# Side-chain chemistry at an antibody interface with ThiS

The site considered here on ThiS, a thiamine biosynthesis protein from Vibrionaceae, posed a problem of mixed chemistry. Its strands and loops set nonpolar side chains among amides and charges of both signs. A binder covering such a surface gains by displacing water from the nonpolar groups, but pays for any polar group that it buries without a partner. This balance was examined through a ranked series of mutants of an antibody Fv. Nothing was measured at the bench: all structures and effects on binding were computed predictions.

Target sequence: MTTTTAIQIRVNDKPVEIPADDTTLSALLTQLAMPLDATAVALNDEIVARSAWDATVLSAGDRIALFQAIAGG

Starting Fv: VH: QVQLVQSGAEVKKPGASVKVSCKASGYTFEKYYMNWMRQAPGQGLEWMGWIHLYFGYATYADKFQGRVTFTLDTSISTAYMELSRLRSDDTAVYYCARGITPDDFYRNNSAIWGQGTLVTVSS VL: DVVMTQSPLSLPVTLGQPASISCRSSQSVLDSDGKNYLHWYLQKPGQSPQLLIYLASNRASGVPDRFSGSGSGTDFTLKISRVEAEDVGVYYCMQGLHLPYTFGQGTKLEIK

Computed backbone of the complex, before any changes:
């Protein structure tokens, strides 16, 4: 019997485990205590719009890049 | 107990760069954000930004964007601040500081401070 | 940037007397989580700043109970019920909600 209670992803090339019961990007950002208004996110090299964070579900092996959100101008 | 020990005072000419180190004693280095502040002589405190000590994700105050870089060497529990294209109004004491707990509010308060590093920029 | 304005900027106080420092922010520092991200620091002469009060009203570990903070939104107060000689230094308020985080200009407390 195999029981999975977490999935492993990579964030800025570091391993992170997230609970299998909430694998959304917004849950990840909360777990990492990220400042939501200052953070931009790429999932597997593609930018994820802030409006999509609650609906974006992560899978084991996903690569997340976190970086400072660039102000327009 | 956690202590932050910074590198020694520096004297630089305009146009140069300075790199200030901040070494943490203790094994819990990677769970926190490190804030960087500065204080010009006789002036108040100015927040420059923070860096996450595990992920290396940094946020810079707009004023310093493009001139400041925060980096880490986790093997020796040390954070660095490098400020480039120095000018005389960059003369200040530079501080590293972090919160007490790894909860999200620690990134916006600073309970443990380094001793400060005076950087003097003069021709 | 959120401007933090302290009053007074210079505060001479007789030992044993109370002291009060005002801090006003140009924008509310009350977050949707119900917390005021307003912190107070003391910088004693020749020393690094030290945290006194966090989230408007909570004393940091080791801070005497003669220090108290109050206020919400944009108006905040730090009070010292009985000033002691070791309280000399510059007091700063700081907001930690809106990037970039910003400090007040400081209030220098001196014993007269």
């Amino acid at each position: 019997m195999t029981t999975t209670t977490a999935i492993q992803i990579r964030v800025n090339d570091k391993p992170v485990e997230i609970p299998a019961d909430d694998t959304t990007l917004s849950a990840l950002l909360t777990q990492l205590a990220m400042p939501l208004d200052a953070t931009a996110v790429a999932l597997n090299d593609e930018i994820v719009a802030r409006s999509a964070w609650d609906a974006t579900v992560l899978s084991a092996g996903d690569r997340i890049a976190l970086f400072q959100a660039i102000a327009g101008g | 107990q956690v202590q932050l020990v910074q590198s020694g005072a520096e004297v630089k000419k305009p146009g140069a760069s300075v790199k200030v180190s901040c070494k943490a004693s203790g094994y819990t280095f990677e769970k926190y954000y490190m804030n960087w502040m500065r204080q010009a002589p006789g002036q108040g405190l100015e927040w420059m930004g923070w860096i996450h000590l595990y992920f290396g994700y940094a946020t810079y105050a707009d004023k310093f964007q493009g001139r400041v870089t925060f980096t880490l060497d986790t093997s020796i529990s040390t954070a660095y601040m490098e400020l480039s294209r120095l000018r005389s109004d960059d003369t200040a004491v530079y501080y590293c500081a972090r919160g007490i707990t790894p909860d999200d509010f620690y990134r916006n308060n600073s309970a443990i401070w380094g001793q400060g590093t005076l950087v003097t920029v003069s021709s | 940037d959120v401007v933090m304005t302290q009053s007074p900027l210079s505060l001479p106080v007789t030992l044993g007397q109370p002291a009060s420092i005002s801090c006003r922010s140009s924008q509310s520092v009350l977050d949707s989580d119900g917390k005021n991200y307003l912190h107070w620091y003391l910088q004693k002469p020749g020393q690094s700043p030290q945290l006194l009060i966090y989230l408007a009203s909570n004393r940091a570990s080791g801070v005497p109970d003669r220090f108290s903070g109050s206020g919400s939104g944009t108006d905040f107060t730090l009070k010292i019920s009985r000033v002691e000689a070791e309280d000399v230094g510059v007091y700063y308020c700081m907001q930690g909600l809106h990037l970039p985080y910003t400090f007040g200009q400081g209030t220098k407390l001196e014993i007269k």

Residues were numbered sequentially along each chain, without an antibody numbering scheme. Each mutant was made from, and compared with, the best design up to that point, called the reference.

## Light CDR3 and heavy CDR2

Light L99V left predicted binding about the same and was not kept. The mutation exchanged a CDR3 leucine for a shorter, β-branched residue that was still nonpolar. Neither the starting Fv nor the mutant could be placed reliably on ThiS, so their contacts could not be compared.

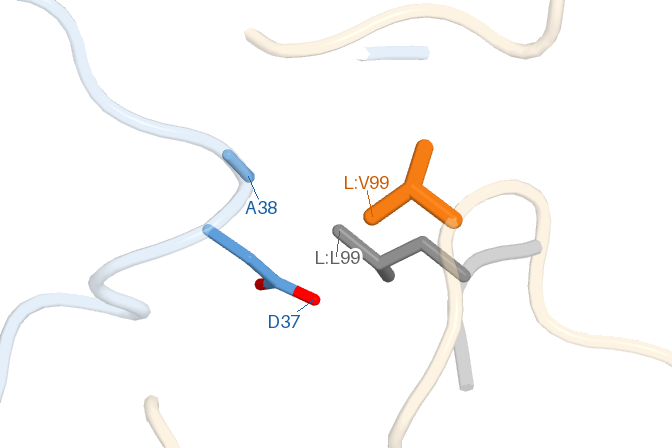
Light L99V near target Asp37 and Ala38, with the old side chain in gray, the new one in orange and target residues in blue. Only one of the repeated predictions is pictured each time, with dashes for its possible hydrogen bonds; the text counts only contacts that most of the models share.

The double mutant heavy Y54Q and T59S underperformed in silico. Within CDR2, an aromatic ring gave way to a flexible amide, and a threonine lost its methyl group. The binding geometry remained uncertain, and the decline could not be assigned to either mutation.

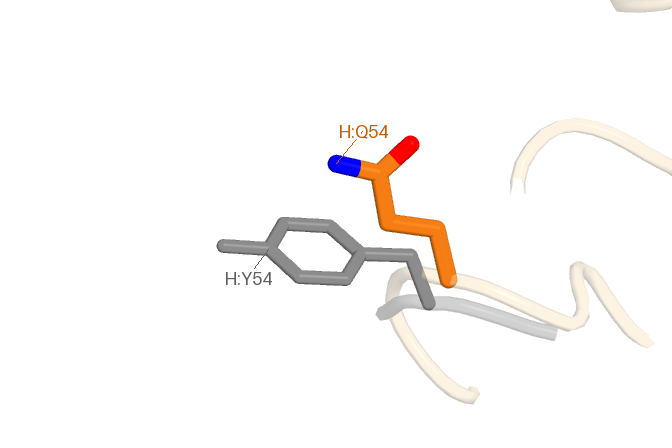
Heavy Y54Q, with the old binder overlaid on the new pose and no target residue near enough to draw.

Heavy Y54W was predicted to bind worse than the reference. Tryptophan kept the position aromatic but enlarged the ring system and removed the phenolic hydroxyl. Without a dependable complex, it was unclear which difference mattered.

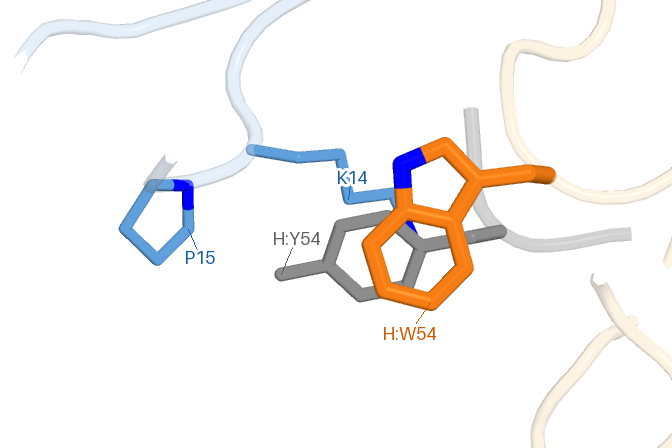
Heavy Y54W beside target Lys14 and Pro15.

Leucine at the same position, heavy Y54L, was inferior by the score. Again no contacts could be trusted. Since a larger aromatic and a smaller aliphatic residue had each fallen short, the position may have preferred tyrosine's particular combination of shape and polarity.

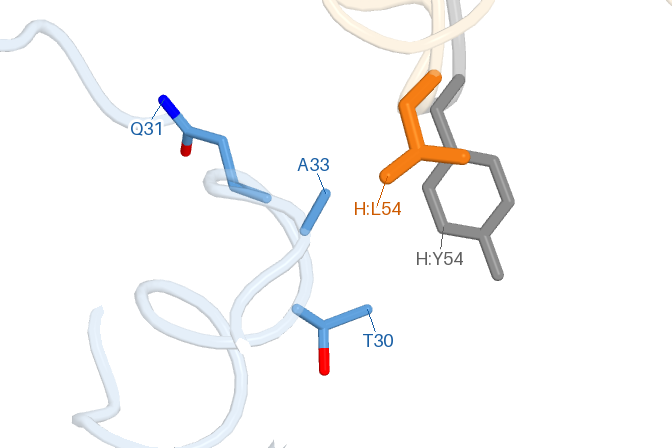
Heavy Y54L with target Thr30, Gln31 and Ala33, the old binder overlaid on the new pose.

Further along CDR2, heavy Y57L was expected to reduce affinity. Leucine retained hydrophobic bulk but offered neither a flat ring nor a hydroxyl. The orientation of the Fv was unresolved before and after, leaving the loss without a structural explanation.

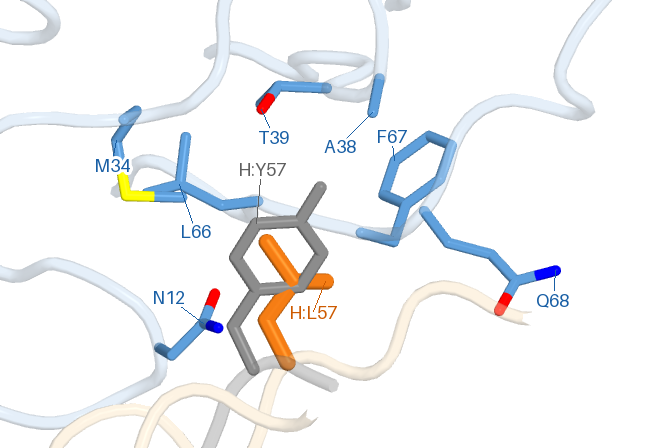
Heavy Y57L among target Met34, Thr39, Leu66, Phe67 and Gln68.

Combining heavy Y57P with heavy R107Y, in CDR3, gave a mutant that underperformed in silico. Proline restricts the backbone and removes its amide hydrogen, while the second mutation eliminated a positive charge. Either could have been responsible, and no credible pose was available to distinguish them. The starting Fv remained the reference.

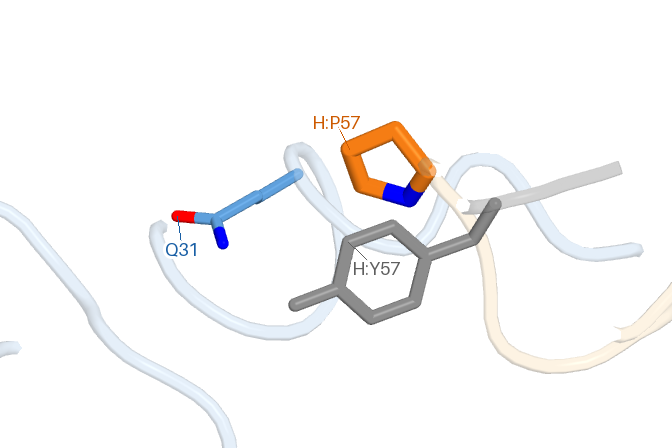
Heavy Y57P near target Gln31, with the old binder superimposed on the new pose.

## Heavy CDR2 against the target strands

Heavy T59N was predicted to boost binding and became the reference. The Fv now adopted a well-defined pose, in which heavy Asn59 lay against Gln68, on a target strand, and formed a hydrogen bond with it. Asparagine carries its polar atoms further from the backbone than threonine does, and its amide can both donate and accept hydrogen bonds. This plausibly made it a better neighbor for the glutamine.

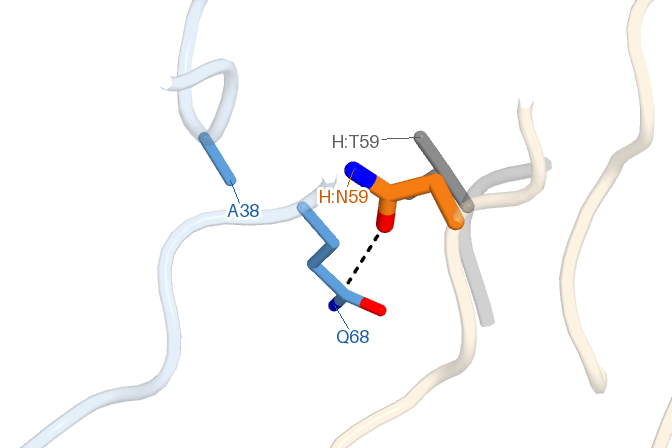
Heavy T59N beside target Ala38 and Gln68.

The pair heavy A58T and N59D was predicted to bind far worse. In the reference, heavy Ala58 only grazed target Gln68, while heavy Asn59 was hydrogen-bonded to it; in the mutant, the complex was no longer well defined. A bulkier residue at position 58 or a new negative charge at 59 might have disturbed this region, but the double mutant could not separate the two.

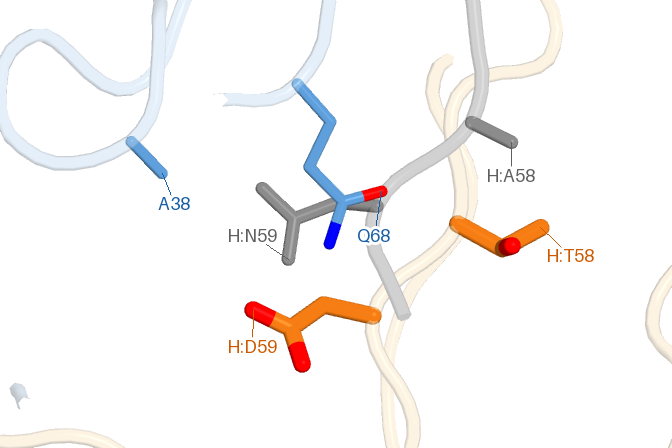
Heavy N59D and A58T with target Ala38 and Gln68.

Heavy Y57F was expected to reduce affinity sharply. Heavy Tyr57 had nestled among target Met34, Thr39, Leu66, Phe67 and Gln68, making a hydrogen bond to Thr39. Phenylalanine lacked only the hydroxyl, yet the mutant could not be positioned with confidence. The hydroxyl therefore appeared to fix the ring in place, probably by satisfying a polar group within an otherwise largely hydrophobic patch.

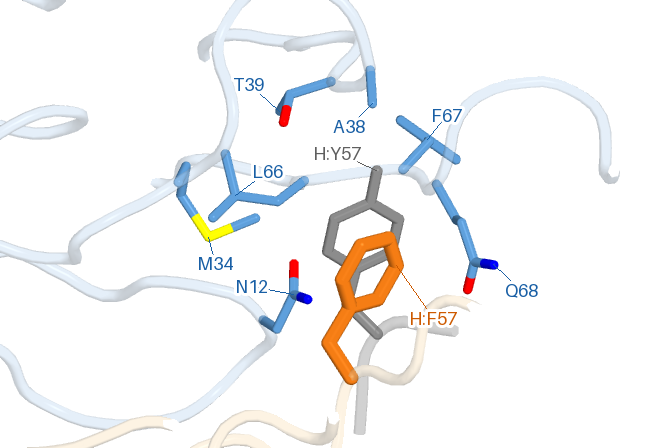
Heavy Y57F surrounded by target Met34, Thr39, Leu66, Phe67 and Gln68.

Heavy F55L together with light H98K outperformed the reference in silico, and both mutations were carried forward. Heavy Phe55 had contacted target Val11, Lys14, Val16, Leu32 and Met34, whereas the smaller leucine reached only Val11, Lys14 and Leu32. In light CDR3, His98 had made no persistent contact, and the lysine just brushed target Asp37.

Hydrogen bonds also appeared elsewhere, between heavy Tyr33 and the backbone of target Ala33, and between the backbone of light Leu99 and target Asp37. Leucine may have let the loops settle differently, or lysine may have drawn the light chain toward the acidic residue. Neither mutation was examined alone, so the gain belonged to the pair.

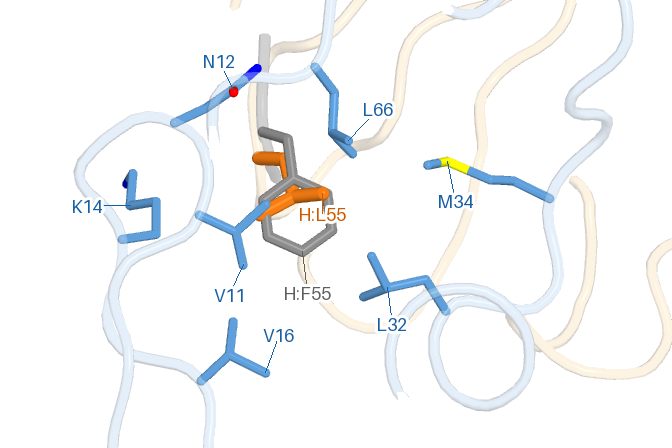
Heavy F55L among target Val11, Lys14, Val16, Leu32 and Met34.

## The CDR3 loops and the target segment from Thr30 to Ala38

Light L99R was superior by the score and was retained. Leucine had engaged target Asp37 only through a backbone hydrogen bond; arginine kept that bond and also rested against target Asp37 and Ala38. New hydrogen bonds joined light Tyr101 to target Asp37 and the backbone of heavy Tyr54 to target Lys14, while that between heavy Tyr33 and target Ala33 disappeared. Charge attraction was one possible cause, but no salt bridge was seen, and a long polar side chain may simply have suited this loop better than leucine.

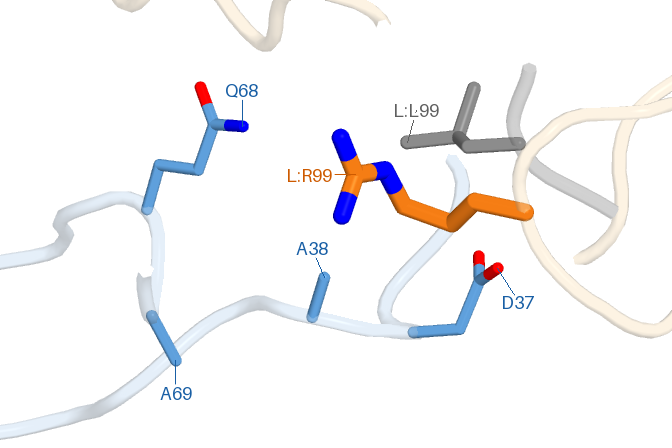
Light L99R near target Asp37, Ala38, Gln68 and Ala69.

In heavy CDR3, F105Y made no appreciable difference to expected affinity, and the reference stood. Heavy Phe105 had leaned on target Thr30, whereas the tyrosine found no lasting partner. The backbone hydrogen bond from heavy Tyr54 to target Lys14 was also lost, which suggested that neither interaction was decisive.

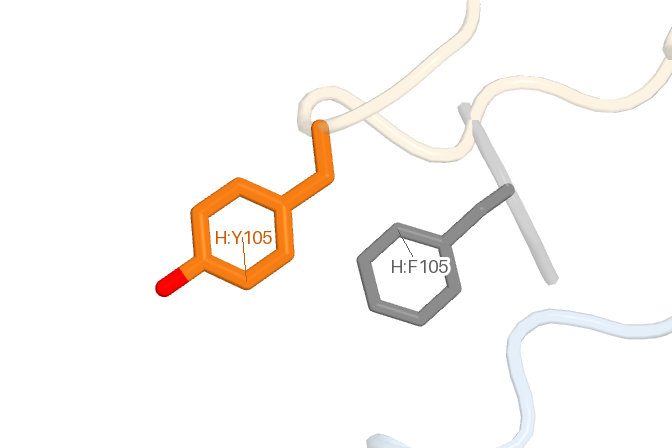
Heavy F105Y, with the old binder laid over the new pose and no target residue within drawing distance.

Heavy F105S performed about as well as the reference in silico and was not adopted. Serine removed the ring altogether, and with it the contact to target Thr30. Tolerance of both a large aromatic and a small polar replacement implied that this side chain contributed little to the interface.

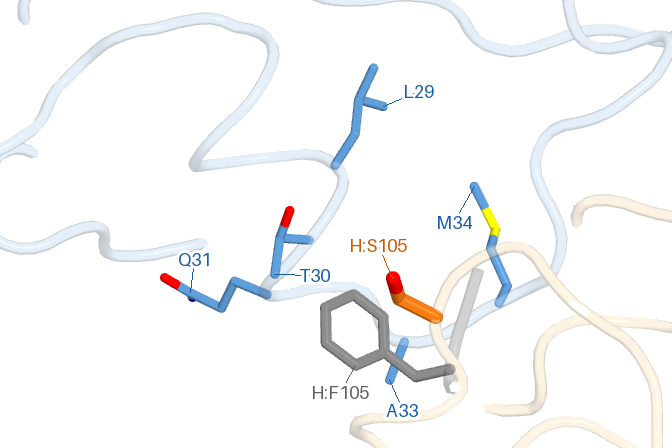
Heavy F105S with target Leu29, Thr30, Gln31, Ala33 and Met34.

The charge reversal light R99E was expected to enhance affinity, and this mutant became the reference. Glutamate preserved the backbone hydrogen bond to target Asp37 but gave up arginine's packing against Asp37 and Ala38, and it brought a negative charge close to the aspartate. Heavy Tyr57 also lost its contact with target Gln68.

These changes did not explain the improvement. The result did argue against a need for positive charge at light position 99, since glutamate ranked above arginine, which had ranked above leucine. The two replacements had length and polarity in common, and the backbone bond persisted with all three residues.

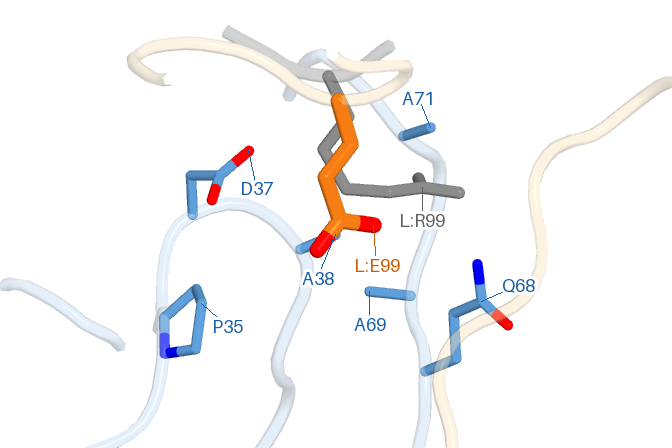
Light R99E near target Pro35, Asp37, Ala38 and Gln68.

## The heavy chain around target Met34, Thr39 and Gln68

On this background, heavy Y57L was predicted to diminish binding severely. The tyrosine had packed against target Met34, Thr39, Leu66 and Phe67, with hydrogen bonds to Thr39 and to the backbone of Phe67. Leucine still touched Leu66 and Phe67 but lost the remaining packing and the hydrogen bonding. Taken with the phenylalanine mutant, this suggested that hydrophobic contact alone was insufficient and that the patch called for a hydroxyl held at the end of a ring.

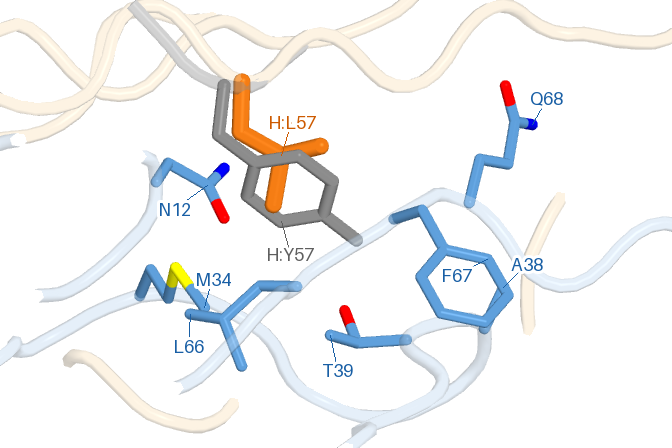
Heavy Y57L shown against target Met34, Thr39, Leu66 and Phe67.

Heavy N59D, now made alone, was far inferior by the score. In this reference, heavy Asn59 lay against target Gln68 without a hydrogen bond. Aspartate kept the contact and added such a bond, while heavy Tyr33 gained a contact with target Ala33 and heavy Tyr57 bonded to the backbone of Gln68.

The contacts thus gave no reason for the loss. Because the two side chains are nearly identical in shape, charge was the likelier cause: a carboxylate is costly to remove from water, and a neutral glutamine may have offered too little in return. The same penalty could have contributed to the result of the earlier double mutant with heavy A58T.

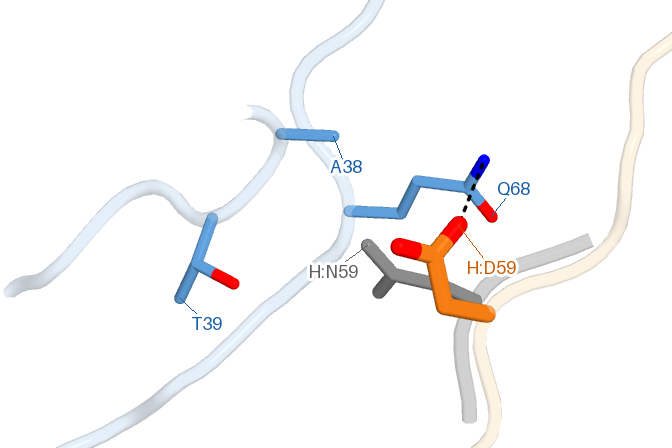
Heavy N59D beside target Ala38, Thr39 and Gln68.

In CDR1, heavy Y33F was predicted to bind worse than the reference. Tyrosine and phenylalanine both lay against target Met34 and Pro35, so packing did not account for the difference. Heavy Tyr33 had bonded to the backbone of target Ala33 in an earlier reference, and its hydroxyl may have supplied an intermittent polar contact.

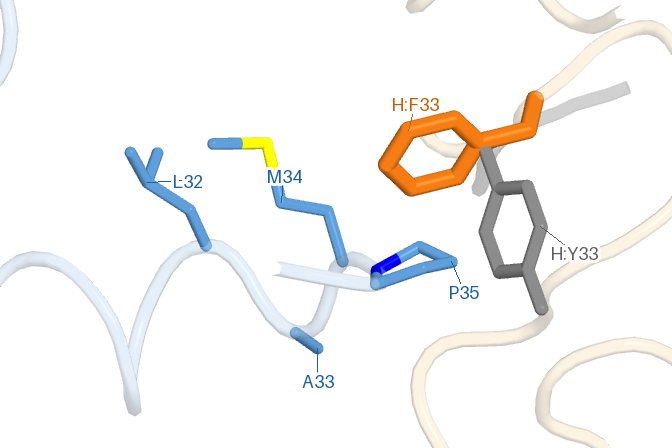
Heavy Y33F with target Leu32, Ala33, Met34 and Pro35.

## The interface as a whole

The best design was the reference established by light R99E. It differed from the starting Fv by heavy F55L and T59N and light H98K and L99E. It was predicted to bind far better than the start, and its interface was modelled with confidence.

Best design: VH: QVQLVQSGAEVKKPGASVKVSCKASGYTFEKYYMNWMRQAPGQGLEWMGWIHLYLGYANYADKFQGRVTFTLDTSISTAYMELSRLRSDDTAVYYCARGITPDDFYRNNSAIWGQGTLVTVSS VL: DVVMTQSPLSLPVTLGQPASISCRSSQSVLDSDGKNYLHWYLQKPGQSPQLLIYLASNRASGVPDRFSGSGSGTDFTLKISRVEAEDVGVYYCMQGLKEPYTFGQGTKLEIK

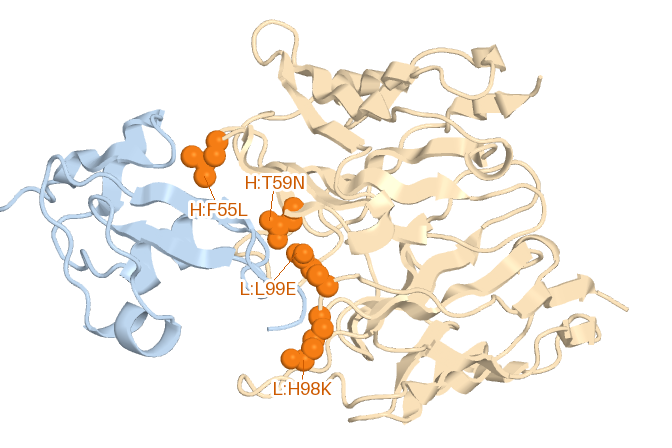
The whole final complex, with ThiS in pale blue, the Fv in pale orange and the side chains that differ from the start as orange spheres.

The predictions favored an interface carried mainly by heavy CDR2. The clearest preference was for tyrosine at heavy 57, with its ring against target Met34, Leu66 and Phe67 and hydrogen bonds to Thr39 and the Phe67 backbone. Heavy 59 was best served by the neutral amide of asparagine beside target Gln68, which was also held by hydrogen bonds from the heavy framework, through Gln65 and the backbone of Tyr60.

Tyrosine was also preferred at heavy 33, over target Met34 and Pro35, and at heavy 54, against target Lys14 and the Pro15 backbone, although the alternatives at 54 were compared only while the pose was uncertain. Leucine at heavy 55 fitted against target Val11, Lys14 and Leu32, but was favored only as part of a pair with light Lys98. Heavy Trp50 and His52 added to the cover over target Met34, and light Tyr101 met target Pro35 and Asp37; none of these three was varied. Light 99 engaged target Asp37 through its backbone and fared best with a long polar side chain, particularly glutamate, whereas heavy 105 tolerated both replacements tried.

The changes to avoid, according to the predictions, were removal of the hydroxyl from heavy Tyr57 or Tyr33, an aliphatic residue at heavy 57, leucine or tryptophan at heavy 54, and aspartate at heavy 59. Overall, the computed ranking favored tyrosines that could meet the nonpolar and polar groups of ThiS together, along with an uncharged partner for target Gln68.